# Mutating a nanobody against TsaB

The target is TsaB, the type 1 dimerization subunit of the tRNA (adenosine(37)-N6)-threonylcarbamoyltransferase complex, from unclassified Candidatus Saccharibacteria.

Target sequence: MIVLLDTSTPVCRLFFNEDDWQYANEWEAHRELAKGLLAYLQSQLTAQGKTLKDITGLVAYRGPGSFTGLRIGISVLNSLAYAAQVPIVGETGDDWRAKGIARLARGENDEIVLPEYGGEANITTPRK

Starting nanobody, numbered sequentially: EVQLVESGGGLVQAGGSLRLSCVASGITGDLTYVAWYRQPPGNERDWVATIIGGSTYYADSVKGRFTVSRDNAKNTLYLQMNSLEPEDTATYYCWDNPTDIWGQGTLVTVSS

The predicted pose of the binder on its target:
């Protein structure tokens, strides 16, 4: 199955391509996101009768949104893609889920997804 | 060693049907992420259809005419092609995503 994740707000939104996409699996994560996200993902997979081994692809929402939230969610998905040897793509816009699934179906793999901060990140970006 | 072998290509008239097979050997598990691509003469390889887990996906040009399926007991991927058109003329390849292995291809020619 394909797992789709949006951590751009304090409410974590989790989707599966084999579910009705009308309904997000929502978790009011707030400051618990970093330490709870993997356990939340595993619990939602279990609710579908699945495990991490059933993941075949990942879609990450890249933003815009919370800098910290996006970093955490994208980092967890990047680590999972590497550990499980599955493709990952990152997308933006209201149709990010459909675009991400279409890219995976065509055999695309970003390998590492980066957050979209709305242009160059000028707040604390180090010089090259 | 993983190998993919396509078969079932041939010459068919427009409006006809063909069923392609792709037999995988050297696979230790199920075919979980597999696809069909095609390469028209003198053109680049185009995506046709994909199975990922239990879900199927199709290029817009083949939706409603082509059906991808899988028999895990035989390690075989199928492509049922109906209502064939001359623009479907191509060499058809199967691809296994986890191994990044391609088959040798099977030629489909659709005459008017």
């Amino acid at each position: 199955m394909i797992v789709l994740l949006d951590t751009s707000t304090p409410v974590c939104r989790l989707f599966f391509n084999e579910d009705d996409w009308q309904y997000a699996n929502e978790w009011e994560a707030h400051r618990e996101l970093a330490k709870g996200l993997l356990a939340y993902l595993q619990s939602q997979l279990t609710a579908q009768g699945k495990t991490l081994k059933d993941i075949t692809g990942l879609v990450a929402y890249r933003g815009p949104g919370s800098f910290t939230g996006l970093r955490i969610g994208i980092s967890v998905l990047n680590s999972l893609a590497y550990a499980a040897q599955v493709p990952i793509v990152g997308e933006t816009g209201d149709d990010w889920r459909a675009k991400g699934i279409a890219r995976l179906a065509r055999g695309e793999n970003d390998e590492i997804v980066l957050p979209e901060y709305g242009g160059e990140a000028n707040i604390t970006t180090p010089r090259k | 060693e993983v190998q993919l072998v396509e078969s079932g290509g041939g010459l068919v008239q427009a409006g006809g049907s063909l069923r392609l097979s792709c037999v995988a050997s050297g696979i230790t598990g199920d075919l979980t992420y597999v696809a069909w691509y095609r390469q028209p003469p003198g053109n680049e390889r185009d995506w046709v259809a994909t199975i990922i887990g239990g879900s199927t996906y199709y290029a817009d040009s083949v939706k409603g005419r082509f059906t991808v399926s899988r028999d895990n007991a035989k390690n075989t991927l199928y492509l049922q092609m109906n209502s064939l058109e001359p623009e479907d003329t191509a060499t058809y390849y199967c691809w296994d995503n986890p191994t990044d292995i391609w088959g040798q291809g099977t030629l489909v020619t659709v005459s008017s």

Every structure and binding outcome here comes from computation, and none from experiment.

## Step 1: T50L

Q: Binder Thr50, in CDR2, rests against target Ala105 and hydrogen-bonds to its backbone. Is T50L predicted to outperform the starting sequence at binding?

A: No, it underperforms and is dropped. No reliable pose emerges, but leucine lacks a hydroxyl and probably forfeits the hydrogen bond.

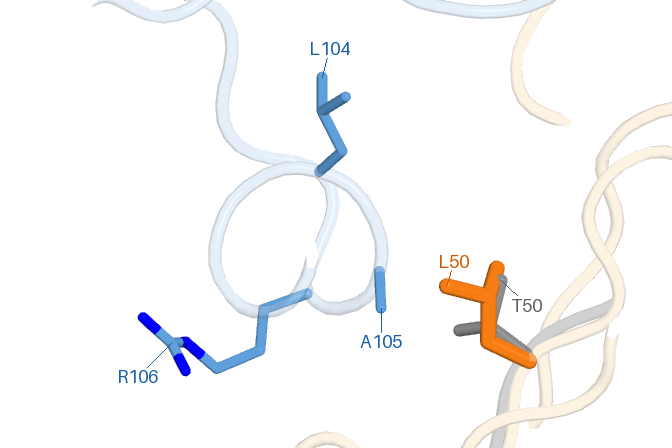
T50L overlaid on the earlier pose, with the old side chain gray, the new one orange, and target Leu104, Ala105 and Arg106 blue. Each close-up shows one of several predicted models, with close polar atoms joined by dashes; the text goes by what most predictions agree on, which may be fewer bonds.

## Step 2: Y33E

Q: Binder Tyr33, in CDR1, lies against target Pro87 and hydrogen-bonds to the Leu104 backbone. Does Y33E improve predicted binding?

A: No, it is a regression, with no dependable pose. A charged glutamate may be a poor substitute for a ring beside these nonpolar residues.

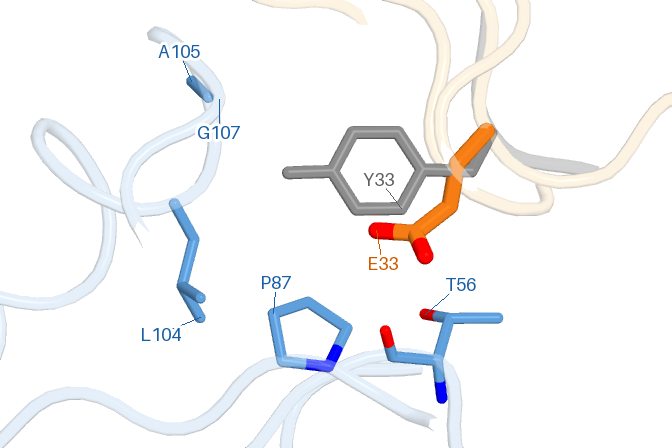
Y33E overlaid on the earlier pose, near target Pro87 and Leu104.

## Step 3: T32I, Y33R, Y57F

Q: Binder Thr32 grazes target Thr56, and Tyr33 meets Pro87 and Leu104. Binder Tyr57, in CDR2, hydrogen-bonds to target Asn17 and covers helix residues Ile101 and Ala105. Is modelled binding worse or better with T32I, Y33R and Y57F?

A: Worse. The variant cannot be placed reliably, and no single mutation can be blamed.

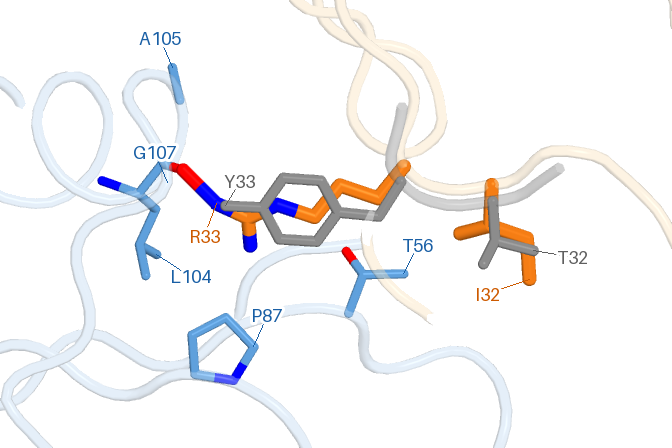
Y33R and T32I near target Thr56, Pro87 and Leu104.

## Step 4: Y33W, I52E

Q: Binder Tyr33 contacts target Pro87 and Leu104, while Ile52, in CDR2, sits on target Ile2, Leu104 and Ala105. Does the Y33W, I52E variant retain less predicted affinity than the parent sequence?

A: Yes, it retains less, so the starting sequence stays. The pose is uncertain, though putting a charge on a hydrophobic patch is plausibly costly.

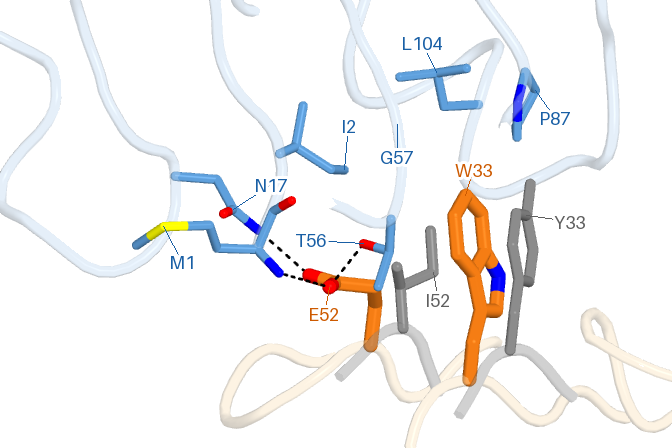
I52E and Y33W near target Ile2, Pro87 and Leu104.

## Step 5: N97Q

Q: Binder Asn97, in CDR3, only brushes target Pro87. Is N97Q predicted to outperform the parent sequence?

A: Yes, it outperforms and is carried forward. Gln97 packs against Pro87, probably helped by its extra methylene, and the binder's Gly54 backbone gains a hydrogen bond to target Glu18.

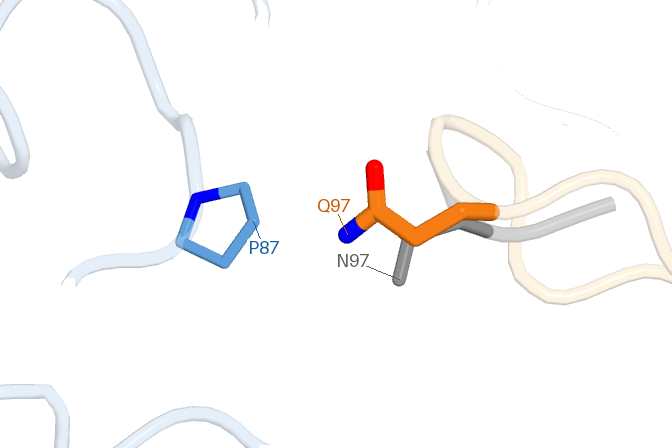
N97Q beside target Pro87.

## Step 6: T32I, Y33W

Q: Binder Thr32 skims target Thr56, and Tyr33 engages Pro87 and the Leu104 backbone. Do T32I and Y33W improve predicted binding?

A: No, they bring a large regression and no trustworthy pose. Two bulkier neighbours may fit poorly in this setting, and the tyrosine hydroxyl is gone.

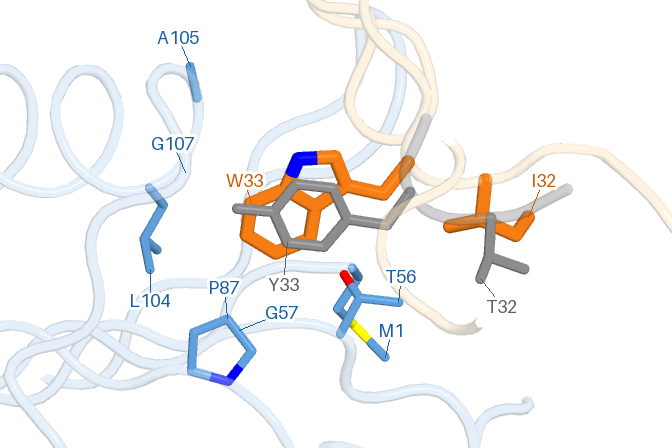
Y33W and T32I near target Thr56, Pro87 and Leu104.

## Step 7: Y33W, Q97R, P98A

Q: Binder Tyr33 and Gln97 share target Pro87, Tyr33 also bonds to Leu104, and binder Pro98 has no stable contact. Is modelled binding worse or better with Y33W, Q97R and P98A?

A: Better, and all three enter the parent sequence. The pose shifts: Trp33 covers target Ile2, Thr56 and Leu104, Arg97 leans on Thr56, and Ala98 grazes it. Binder Tyr57 gains target Ala102. The binder's Tyr37 and Gly54 lose their hydrogen bonds, and its Ile52 leaves Leu104.

Since Trp33 appears in two earlier losing variants, the CDR3 mutations may allow a pose that accommodates its larger ring.

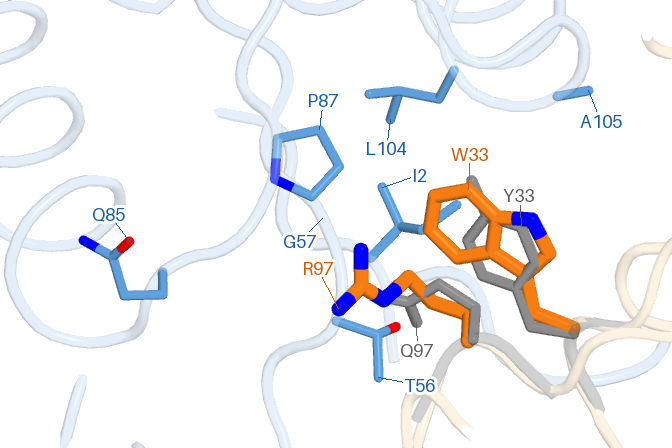
Y33W and Q97R near target Ile2, Thr56 and Leu104, with the old binder overlaid on the new pose.

## Step 8: S55D, Y57V

Q: Binder Ser55, in CDR2, brushes target Asp20, and Tyr57 covers Ala102 and Ala105. Does the S55D, Y57V variant retain less predicted affinity?

A: Yes, it retains less, despite some new contacts elsewhere. Asp55 meets target Ile101, Val57 keeps only Ala105, and binder Arg97 trades Thr56 for a bond to the Gln85 backbone. Valine may cover too little helix, and aspartate is an unpromising partner for isoleucine.

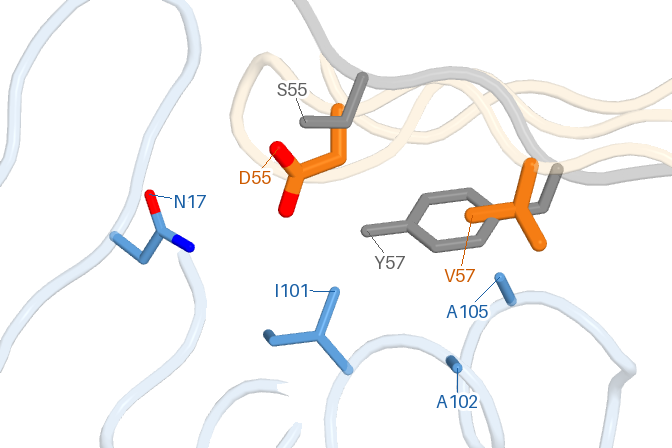
Y57V and S55D near target Ile101, Ala102 and Ala105.

## Step 9: T50Y, G54E, R97E

Q: Binder Thr50 bonds to target Ala105, the Gly54 backbone bonds to target Asp20, and Arg97 rests on target Thr56. Is the T50Y, G54E, R97E variant predicted to outperform the parent sequence?

A: No, it underperforms badly and has no reliable pose. Tyrosine may crowd the helix and Glu54 may repel Asp20, but the three effects cannot be separated.

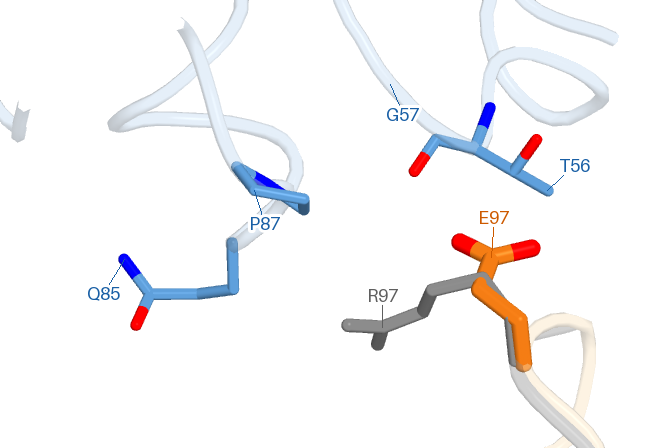
R97E overlaid on the earlier pose, near target Thr56, Gln85 and Pro87.

## Step 10: I52E

Q: Binder Ile52 nestles against target Ile2 and Ala105. Does I52E improve predicted binding?

A: No, it is a regression. In a shifted pose, Glu52 hydrogen-bonds to target Asn17, Thr56 and the Met1 backbone, but sits near the negative Glu18. Binder Arg97 also loses Thr56. Repulsion and the cost of stripping water from a carboxylate probably outweigh the added bonds.

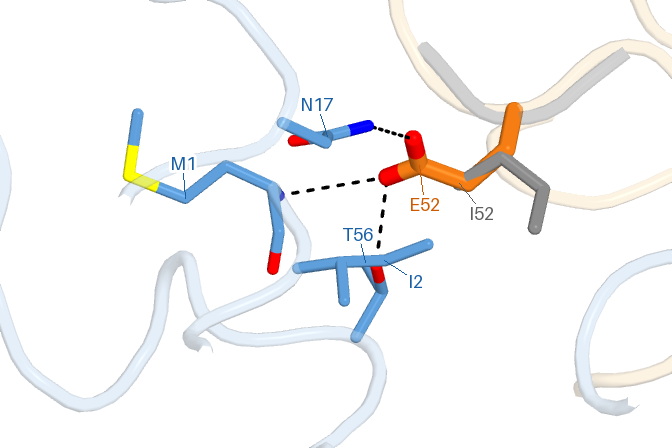
I52E near target Met1, Ile2, Asn17 and Thr56, with the old binder overlaid on the new pose.

## Step 11: Y57R

Q: Binder Tyr57 lies across target Ala102 and Ala105. Is modelled binding worse or better with Y57R?

A: Far worse, and no convincing pose is found. This nonpolar helix face likely prefers a ring to a flexible, charged chain.

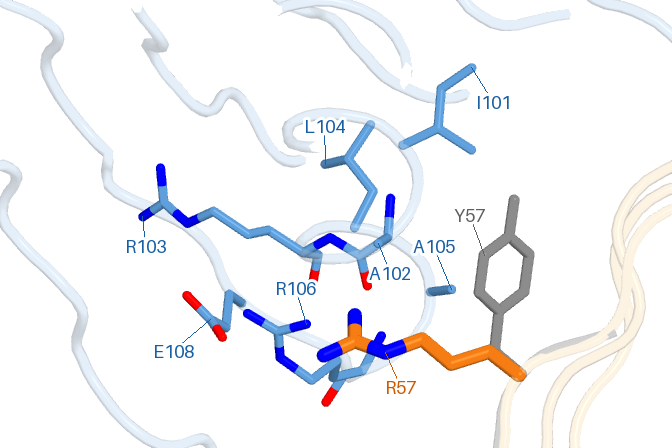
Y57R overlaid on the earlier pose, near target Ala102, Ala105 and Arg106.

## Step 12: T32I, G54R

Q: Binder Thr32 grazes target Asp19, and the Gly54 backbone bonds to target Asp20. Does the T32I, G54R variant retain less predicted affinity?

A: No, it retains about the same, and the parent sequence stays. Ile32 contacts target Glu18 and Arg54 forms a salt bridge with Asp20. Competition from water may limit what that bridge adds.

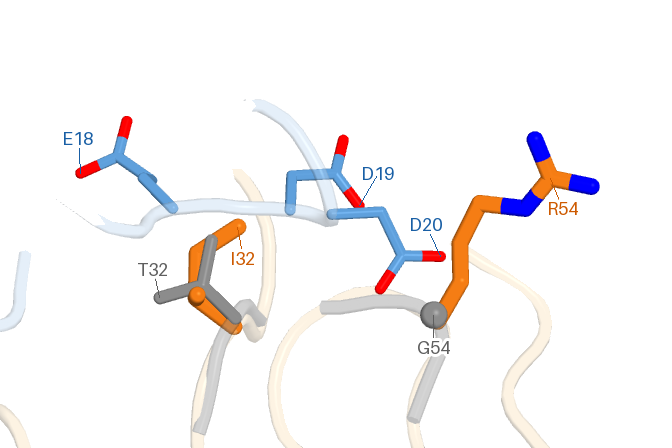
G54R and T32I near target Glu18, Asp19 and Asp20.

## Step 13: Y57F, T99Y

Q: Binder Tyr57 covers target Ala102 and Ala105, while Thr99, in CDR3, has no lasting contact. Is the Y57F, T99Y variant predicted to outperform the parent sequence?

A: No, they perform about alike, and neither mutation is kept. Phe57 adds target Ile101, Tyr99 stays unengaged, and binder Arg97 bonds to the target's Gln85 backbone. The hydroxyl at position 57 appears dispensable.

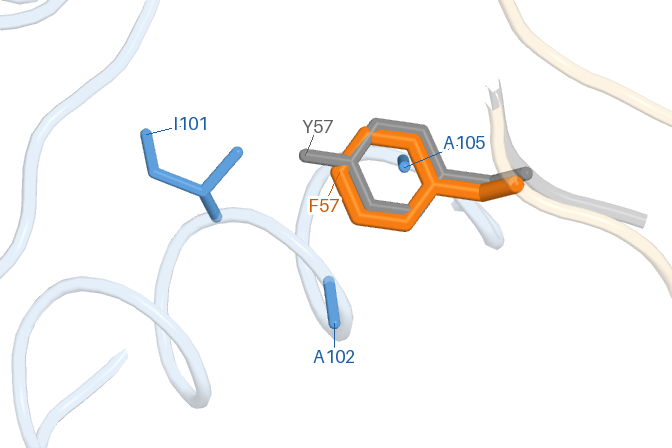
Y57F near target Ile101, Ala102 and Ala105.

## Step 14: T32Y, S55K

Q: Binder Thr32 and Ser55 lightly touch target Asp19 and Asp20, respectively. Do T32Y and S55K improve predicted binding?

A: No, they are a regression. Tyr32 contacts target Met1 and Glu18 and bonds to Asn17, Lys55 merely skims Trp21, and binder Arg97 loses Thr56. These contacts do not clearly explain the decline.

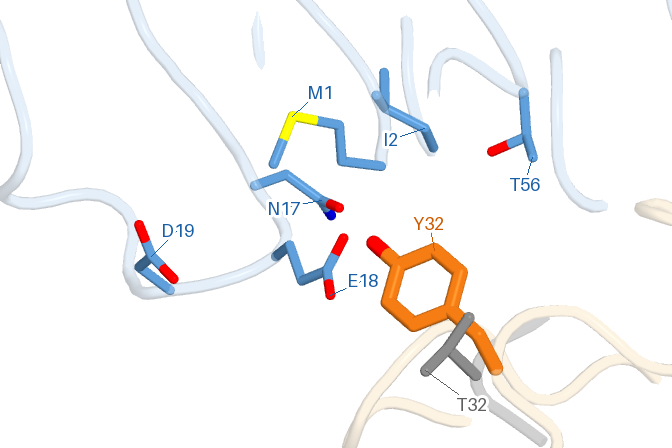
T32Y near target Met1, Asn17 and Glu18.

## Step 15: W33E, S55R

Q: Binder Trp33 covers target Ile2, Thr56 and Leu104, and Ser55 brushes Asp20. Is modelled binding worse or better with W33E and S55R?

A: Far worse, with no dependable pose. Losing the ring is the likelier cause, since glutamate alone at position 33 also hurts in step 2.

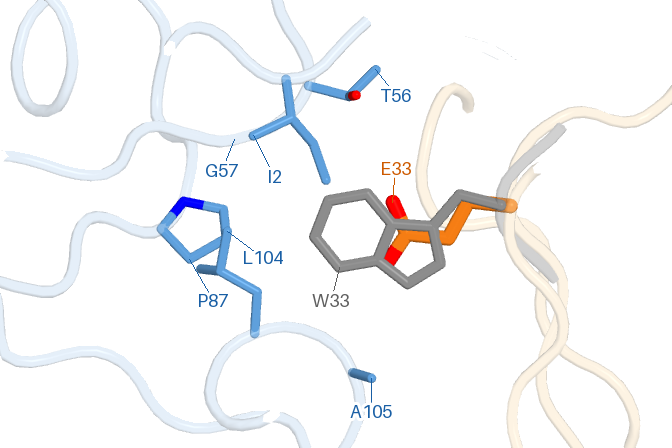
W33E overlaid on the earlier pose, near target Ile2, Thr56 and Leu104.

## Step 16: S55H, Y57F

Q: Binder Ser55 grazes target Asp20, and Tyr57 rests on Ala102 and Ala105. Does the S55H, Y57F variant retain less predicted affinity?

A: No, it holds more and becomes the parent sequence. His55 hydrogen-bonds to Asp20 and packs against it and target Trp21, while Phe57 adds Ile101. Given the level result in step 13, histidine's polar ring is the likelier contributor, though it is not tested alone.

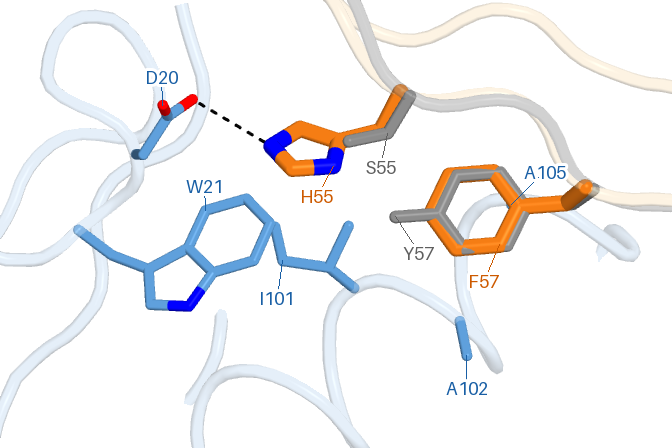
Y57F and S55H near target Asp20, Trp21, Ile101 and Ala105.

## Step 17: T32I, G54P

Q: Binder Thr32 and Gly54 now make no consistent target contact. Is the T32I, G54P variant predicted to outperform the parent sequence?

A: No, it underperforms by a wide margin. Ile32 finds no steady partner, Pro54 grazes target Asp20, and binder His55 stops packing against it. As Ile32 is tolerated in step 12, proline's rigid backbone may be distorting CDR2.

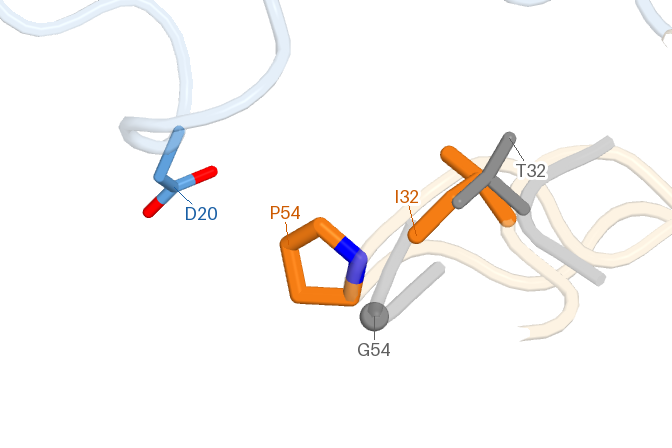
G54P and T32I with target Asp20.

## Step 18: G54P, H55S

Q: Binder Gly54 has no steady partner, while His55 engages target Asp20 and Trp21. Do G54P and H55S improve predicted binding?

A: No, they cause a large regression. Neither new residue holds a target contact. Removing the histidine ring and stiffening the loop could both contribute.

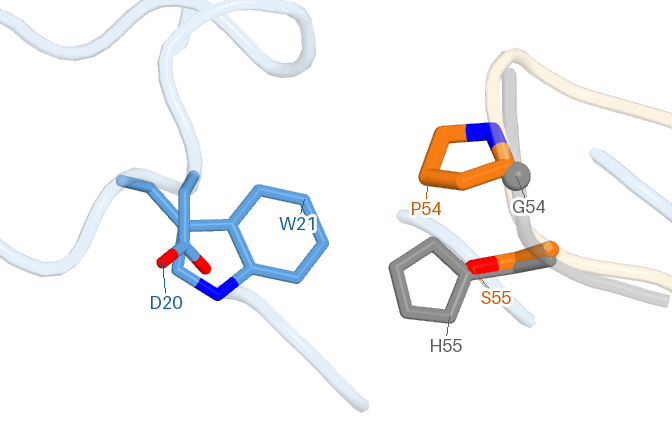
H55S and G54P with target Asp20 and Trp21.

## Step 19: I52E, G54P, F57Y

Q: Binder Ile52 touches target Ile2 and Ala105, Gly54 has no stable contact, and Phe57 spans target Ile101, Ala102 and Ala105. Is modelled binding worse or better with I52E, G54P and F57Y?

A: Far worse. Glu52 bonds to target Met1, Asn17 and Thr56, Pro54 brushes Glu18, and Tyr57 bonds to Asn17 but leaves Ala102. Binder His55 abandons target Asp20 and Trp21 for Asn17. The new bonds apparently cannot offset the added charge and disturbed loop.

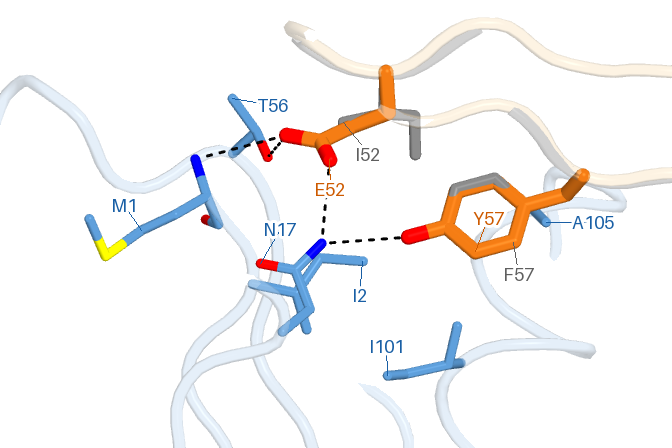
I52E and F57Y near target Ile2, Asn17, Thr56 and Ile101, with the old binder overlaid on the new pose.

## What this target wants from a binder

The best design comes from step 16 and carries Y33W, S55H, Y57F, N97R and P98A. Its predicted binding is far better than that of the start, with moderate confidence in the modelled interface.

Final sequence: EVQLVESGGGLVQAGGSLRLSCVASGITGDLTWVAWYRQPPGNERDWVATIIGGHTFYADSVKGRFTVSRDNAKNTLYLQMNSLEPEDTATYYCWDRATDIWGQGTLVTVSS

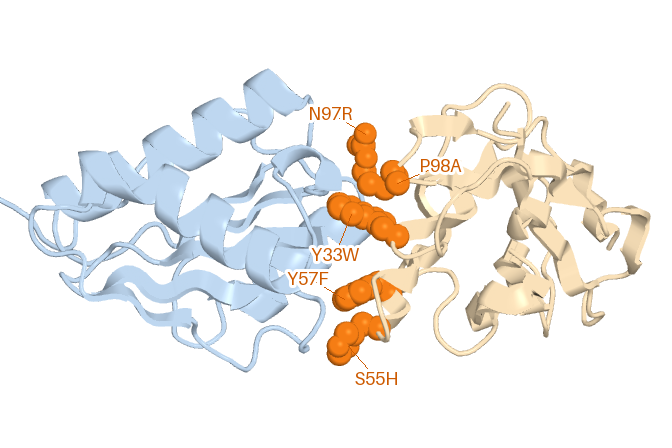
The final complex, with the target pale blue, the binder pale orange, and side chains that differ from the start as orange spheres.

The predictions favor nonpolar cover for the target's helix and nearby Ile2. Binder Trp33 spans target Ile2, Thr56 and Leu104, Ile52 bridges Ile2 and Ala105, and an aromatic ring at binder position 57 lies along the helix. Trp33 wins its place only together with Ala98 and Arg97, the latter resting on target Thr56.

They also favor a few well-placed polar groups. Binder Thr50 and the unmutated framework Trp47 hydrogen-bond to the target's Ala105 backbone, while binder His55 offers a hydrogen bond and a ring to target Asp20 and Trp21.

The predictions disfavor glutamate at binder positions 33 and 52, arginine at 57 and leucine at 50. Proline at 54 also looks harmful, though it is only tried in combination. Extra hydrogen bonds or a salt bridge do not by themselves ensure better predicted binding, so preserve the nonpolar contacts first.